A helical surface that mixes exposed hydrocarbon with charged side chains sets a binder two tasks: it must cover the nonpolar atoms, and it must compensate any polar group that it deprives of water. The ParE toxin of the parDE type II toxin-antitoxin system from Flavobacterium nitrogenifigens presents such a surface, with leucines and isoleucines among glutamates and lysines. The binder here is an antibody Fv. All structures and effects on binding described below are computed, and none is measured.

Target sequence: MNYKIIVSPIALTNIEEALEYYILKVSKKVALDFLNDYKKVYKALQINPFYQFHDTNYRYLPFKKFPYVAFFIVDELSKTVFLNAIFHTSQNPEKYPVR

Starting antibody: VH: EVQLVQSGAEVKKPGESLRISCKGSGYTFNKYKIEWVRQMPGKGLEWMGDIQPKNSNTNYSPSFQGHVTISADKSISTAYLQWSSLKASDTAMYYCARSQSSLFTYFQYWGQGTLVTVSS VL: DIVMTQTPLSLPVTPGEPASISCKSSQSVNEFLGVVNPFTWYLQKPGQSPQLLIYWEDFQASGVPDRFSGSGSGTDFTLKISRVEAEDVGVYYCQNGGSSNSTFGQGTKLEIK

This is the structural model for those sequences.
Amino acid sequence: MNYKIIVSPIALTNIEEALEYYILKVSKKVALDFLNDYKKVYKALQINPFYQFHDTNYRYLPFKKFPYVAFFIVDELSKTVFLNAIFHTSQNPEKYPVR
Amino acid sequence: EVQLVQSGAEVKKPGESLRISCKGSGYTFNKYKIEWVRQMPGKGLEWMGDIQPKNSNTNYSPSFQGHVTISADKSISTAYLQWSSLKASDTAMYYCARSQSSLFTYFQYWGQGTLVTVSS
Amino acid sequence: DIVMTQTPLSLPVTPGEPASISCKSSQSVNEFLGVVNPFTWYLQKPGQSPQLLIYWEDFQASGVPDRFSGSGSGTDFTLKISRVEAEDVGVYYCQNGGSSNSTFGQGTKLEIK
């Protein structure tokens, strides 16, 4: 509630692709559970986004139930979180933000 | 920047045919659905149907099934809404919008609208 | 066939005061383990195309002020504006964004009184 979240086009695409994956390969129920897990991350970032750094520029927050990680930047002056990407933990490390 | 640009206003008579267009830019056109929405003068929004440009699959609202045709030409990133025979009751503003192909769809980007006037 | 019913249909508000718009669907869209359903809210300002406000029940669209929030469960959904400003005038629509054909509520016209 204290921070505004700006979801990048890349991050939104990442979430939509994960939802489509779970709908097609698992079930509608699991896809909805994923969306709930994402919602918890989104709300946590609104309340207190100062999670650990992945590298110099990017912070990260793992999802609780699903093997995904959110990568984001916090701008304290504007009270804004820039949610840059959502990656599956088994994805190639070269796709992660540079340390 | 994502944009949906619609064709210009049309003035038509009952019984005439019409095709209006919606051109998408700033994104990969065939990765998203295009939705069509009618707004009659002074009235609310009515969903008409959608198209997946990648495979040309369409879905229609029961209220519009058989009255309009939705199509797309992905080579020019353009979707179409077409009437073979217009009625006076087709007088309305018509919007296109971009949505996702998942079950959790929402209309993120909207065209500017095309005003269609059908009168004797 | 899902019917979306909005209340109120007309909403005069004093600037600076809160506003609340209700939307009910004729069928439950959160029957899947109480998961947040994918209801969506739009604002159509006078003379403009509709614009996305809230997606997936309570996610704010890009550029939407923090004073807008969504909530709900079962068949009952609410859009709240914590402090109405003059720029918020227009018609608000809820939408069912579930797995079936989309449907809109009738709209709620918000006016400054």

Numbering runs sequentially along each chain. Antibody residues carry HC or LC for the heavy or light chain, and residues without a prefix belong to the target. Each mutant is made from, and compared with, the best design so far, called the incumbent.

With HC F104Y/Y106W, the modelled interface deteriorates. Both positions lie in CDR-H3, where the phenylalanine rests against L19, I23, A31 and L32 and the tyrosine hydrogen-bonds to E16. The mutant cannot be placed reliably, but adding a hydroxyl at a nonpolar patch and removing one beside a carboxylate could each be costly.

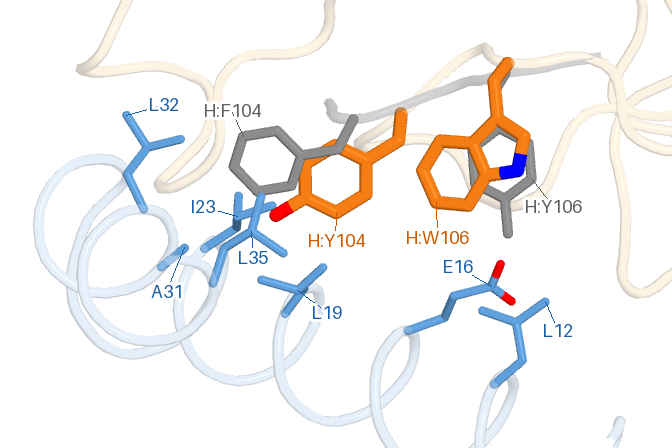
HC F104Y/Y106W overlaid on the earlier pose near target E16, L19, I23 and L32, with old side chains gray, new ones orange and target residues blue. Throughout, dashed lines are the polar contacts of just the one model drawn; the text goes by what most predictions agree on, which may be fewer bonds.

The pair HC F104K and LC L33I is predicted to weaken binding. The CDR-L1 leucine has no lasting target contact, whereas the lysine replaces a ring that covers hydrocarbon. Burying a charge is the likelier problem, although no dependable pose emerges to confirm this.

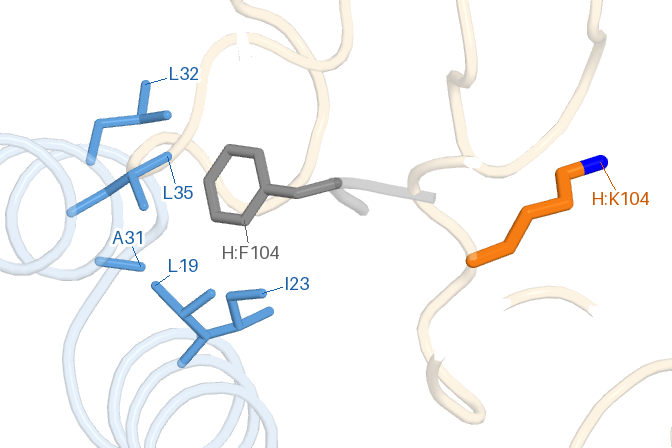
HC F104K overlaid on the earlier pose, with target L19, I23, A31, L32 and L35.

LC G34D raises predicted affinity and gives a new incumbent. Neither residue at this CDR-L1 position touches the target steadily, yet backbone hydrogen bonds appear from LC V35 to K28 and from LC W56 to K39. The effect may be indirect, with aspartate restricting a loop that glycine leaves flexible.

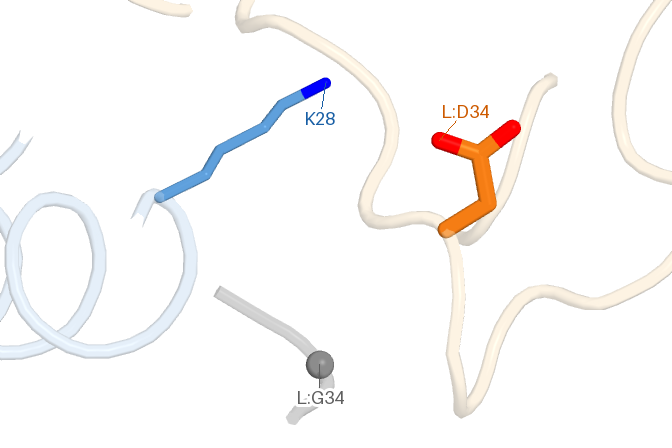
LC G34D near target K28, with the old binder overlaid on the new pose.

Combining HC F104Q with LC W56I makes predicted affinity fall steeply. In the incumbent, the CDR-L2 tryptophan spreads across L12, I15, E16, L19 and L35, adjoining the phenylalanine's patch. Losing both rings probably strips away much of the nonpolar contact, though the mutant's placement is too uncertain to apportion the loss.

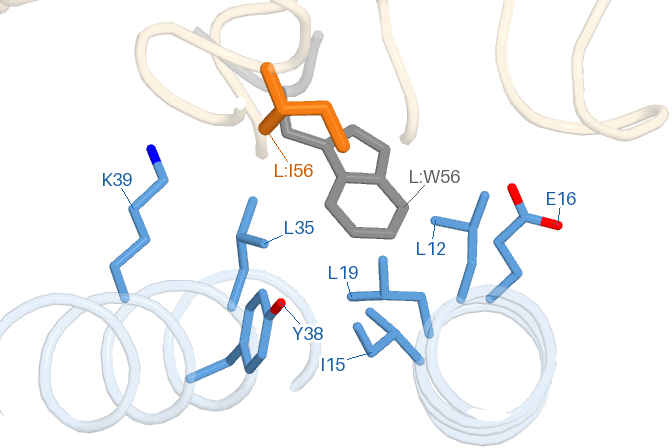
LC W56I with target L12, I15, E16, L19 and L35.

HC Q100R with LC D58E is predicted to strengthen binding greatly, and this mutant becomes the incumbent. In CDR-H3, arginine trades the glutamine's hydrogen bond to E16 for a salt bridge with E20. In CDR-L2, the longer glutamate keeps the bridge to K39 and also reaches K43. The pose shifts, bringing HC F104 against L35 and LC N30 against L32, while HC K31 loses its bridge to E17. Both changes complement local charge, and their shares cannot be separated.

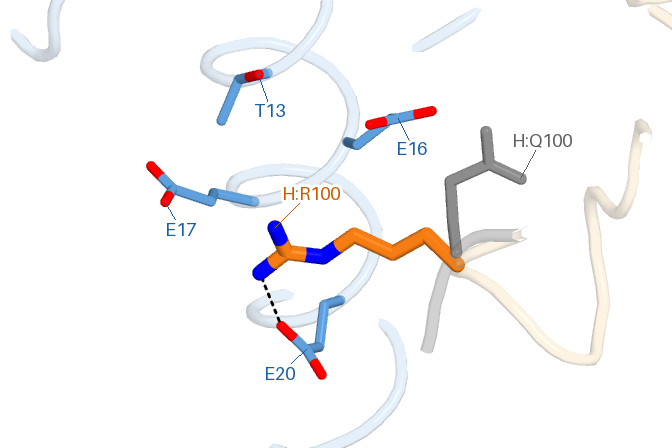
HC Q100R with target T13, E16, E17 and E20.

After LC V35D, predicted binding is essentially unchanged, so the incumbent stays. Aspartate leans on L32 as valine does, although LC N30 loses touch with that leucine. This CDR-L1 position may be exposed enough to keep a carboxylate hydrated.

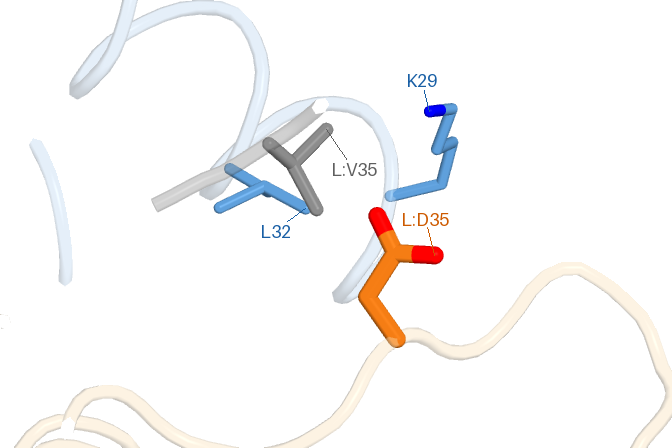
LC V35D near target K29 and L32, with the old binder overlaid on the new pose.

The modelled interface deteriorates with HC S101N/F104W. Serine only grazes I23, and asparagine merely brushes E16, L19, E20 and I23. Tryptophan retains the phenylalanine's partners and adds K28, while LC N30 leaves L32. The contacts offer no clear explanation, and a wider footprint need not mean a better fit.

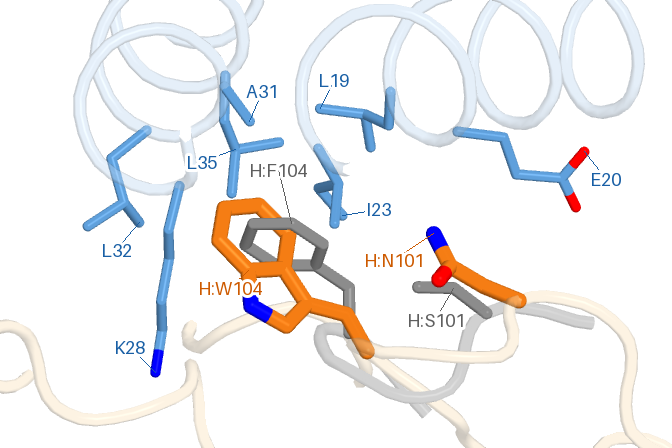
HC S101N/F104W with target L19, E20, I23, K28 and L32.

Predicted binding is sharply reduced by LC V35I/Y55R. The valine originally meets L32 and the framework tyrosine meets L12, but the mutant has no trustworthy placement. Isoleucine is a modest enlargement, so exchanging an aromatic ring for a charge beside leucine seems the more probable cause.

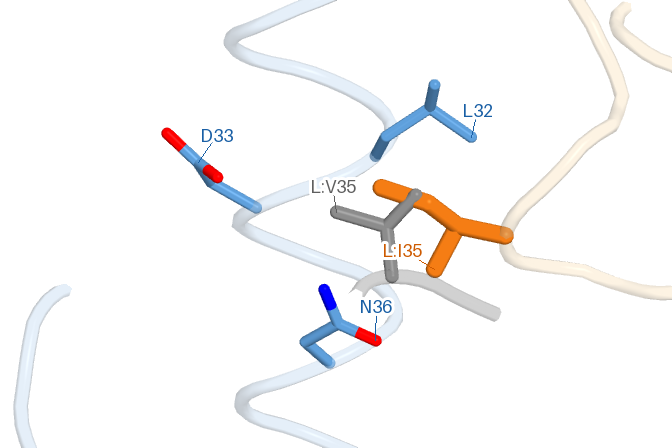
LC V35I with target L32, D33 and N36.

HC F104S, on its own, lowers predicted affinity. Serine holds none of the ring's contacts with L19, I23, A31, L32 and L35. The pose shifts, and although LC V36 gains L32, HC L103 leaves K28 and LC F32 leaves K29. The phenyl ring thus appears both to cover the patch and to steady the surrounding contacts.

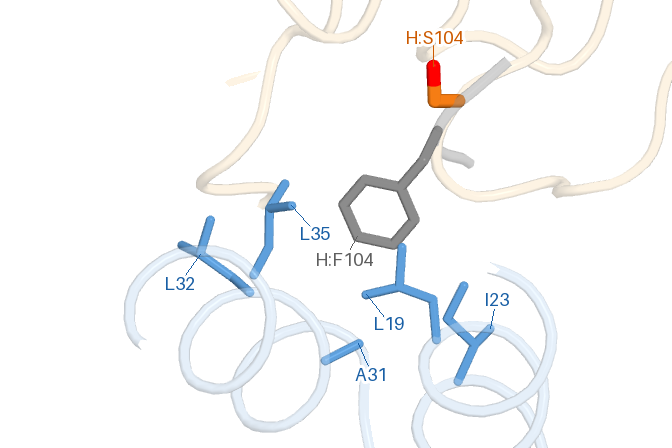
HC F104S with target L19, I23, A31, L32 and L35.

HC Y106R together with LC F59L is predicted to weaken binding severely. The changes remove the hydroxyl bonded to E16 and the CDR-L2 ring lying against Y38, K39 and Y42. Arginine could in principle pair with E16, and leucine remains nonpolar, but neither guarantees the same geometry. With no reliable pose, the cause stays open.

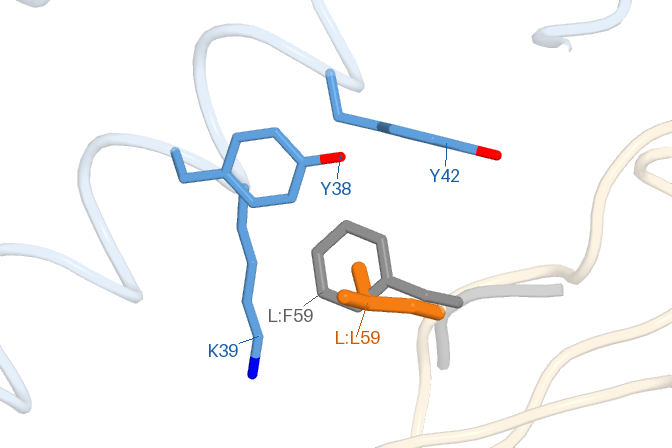
LC F59L with target Y38, K39 and Y42.

For LC D34H, predicted affinity falls. Aspartate only skims N36, and histidine finds no steady partner. Elsewhere, LC N37 gains a hydrogen bond to K28 and LC E57 a salt bridge to K39, but HC F104, LC N30 and LC F32 lose L35, L32 and K29, respectively. Aspartate outperforms both glycine and histidine, perhaps through loop shape or attraction to this lysine-rich region.

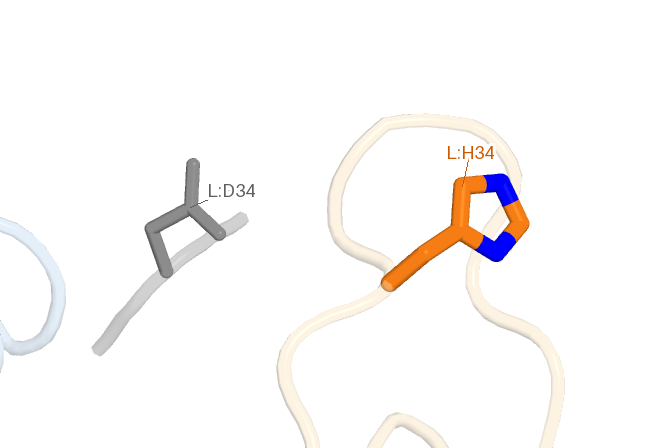
LC D34H, with the old binder overlaid on the new pose and no target residue close enough to draw.

Under HC R100Q/L103I, the modelled interface deteriorates markedly. Glutamine still touches E16 but forfeits the salt bridge to E20. Isoleucine keeps I23 and exchanges K28 for E20 and L24, as the pose shifts and HC F104 loses L35. The result fits an important role for arginine, although the branched isoleucine may also displace the loop.

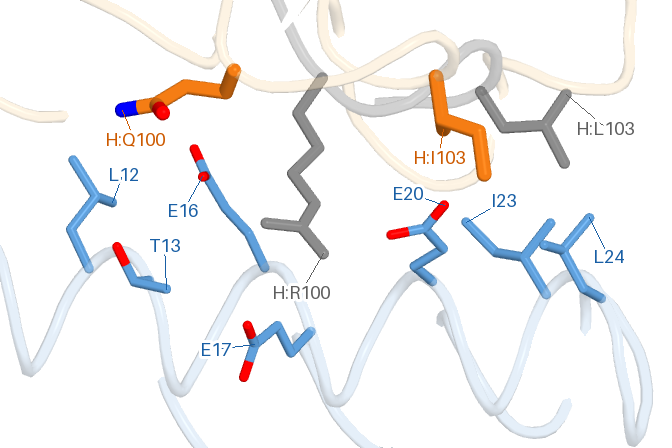
HC R100Q/L103I with target E16, E17, E20, I23 and L24.

The single change LC W56N brings a large drop in predicted affinity. Asparagine keeps L12 and hydrogen-bonds to E16, but abandons I15, L19 and L35, and the antibody adopts a different pose. A new hydrogen bond apparently cannot replace the broad nonpolar face of an indole.

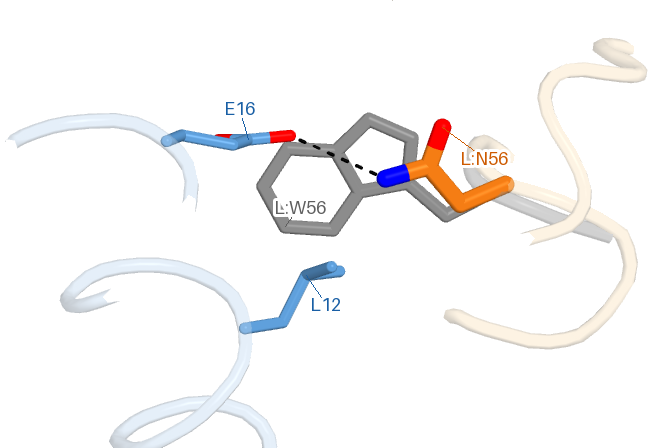
LC W56N near target L12 and E16, with the old binder overlaid on the new pose.

Predicted binding is reduced with LC F32D/F59Y. Aspartate loses the CDR-L1 ring's contacts with K29 and L32, and forms no steady bridge to the lysine. Tyrosine keeps Y38 and Y42 but not K39, while LC V36 loses L35 and K39. Diminished packing at either site could account for the decline.

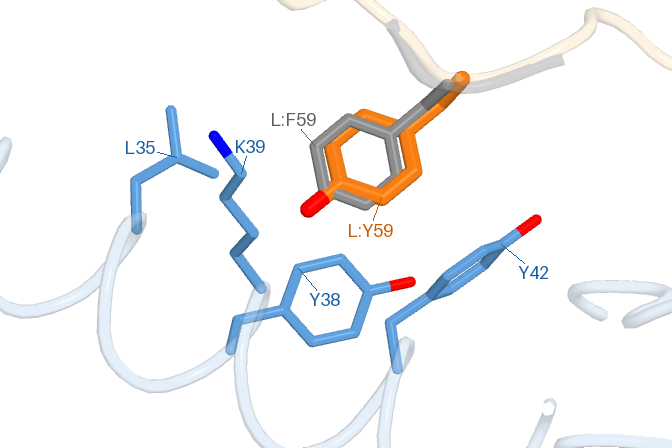
LC F59Y with target L35, Y38, K39 and Y42.

HC L103F leaves predicted affinity about where it was, and the incumbent is retained. Leucine touches I23 and K28, whereas phenylalanine touches only I23. The position seems to accommodate a larger hydrophobe without rewarding it.

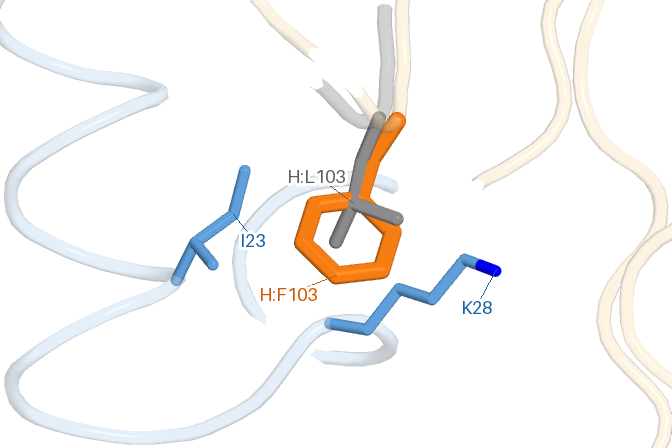
HC L103F with target I23 and K28.

With HC S101V and LC V35D, the modelled interface improves, and the mutant replaces the incumbent. Where serine grazes I23, valine settles against L19 and the side chains of E16 and E20. Aspartate keeps L32 and now hydrogen-bonds to N36, which LC V36 also contacts. HC L103 loses I23, and LC W56 loses E16. Because LC V35D alone is neutral, the gain probably comes from the valine or from cooperation between the two changes.

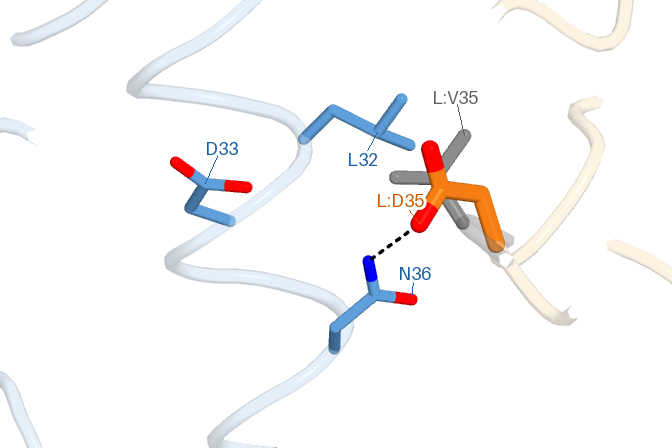
LC V35D with target L32, D33 and N36.

This last mutant is the best design overall, with a confidently modelled interface and predicted binding far stronger than at the start. It carries HC Q100R/S101V and LC G34D/V35D/D58E.

Final antibody: VH: EVQLVQSGAEVKKPGESLRISCKGSGYTFNKYKIEWVRQMPGKGLEWMGDIQPKNSNTNYSPSFQGHVTISADKSISTAYLQWSSLKASDTAMYYCARSRVSLFTYFQYWGQGTLVTVSS VL: DIVMTQTPLSLPVTPGEPASISCKSSQSVNEFLDDVNPFTWYLQKPGQSPQLLIYWEEFQASGVPDRFSGSGSGTDFTLKISRVEAEDVGVYYCQNGGSSNSTFGQGTKLEIK

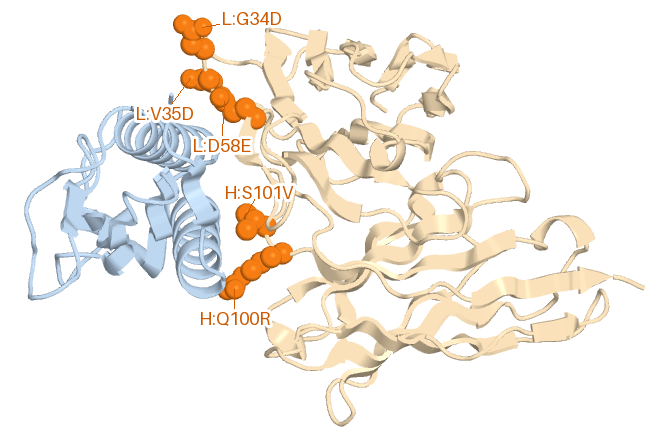
The final complex, with the target pale blue, the binder pale orange and side chains that differ from the start as orange spheres.

The predictions favor an aromatic center flanked by complementary charges. LC W56 covers L12, I15, L19 and L35, while HC F104 covers L19, I23, A31, L32 and L35. A small hydrophobe at HC 101 appears to extend this cover, and HC 103 accepts leucine or phenylalanine. LC F32, LC Y55 and LC F59 supply outlying rings and HC Y106 bonds to E16, although each is tested only alongside another change.

Around that center, the models favor arginine at HC 100 facing E17 and E20, and glutamate at LC 58 facing K39 and K43. Framework LC D66 also pairs with K4. Aspartate is preferred at LC 34, probably for indirect reasons, and is tolerated at LC 35 beside N36. Above all, the predictions argue against small polar replacements for the central rings, and against counting on an added hydrogen bond or salt bridge to repay lost packing.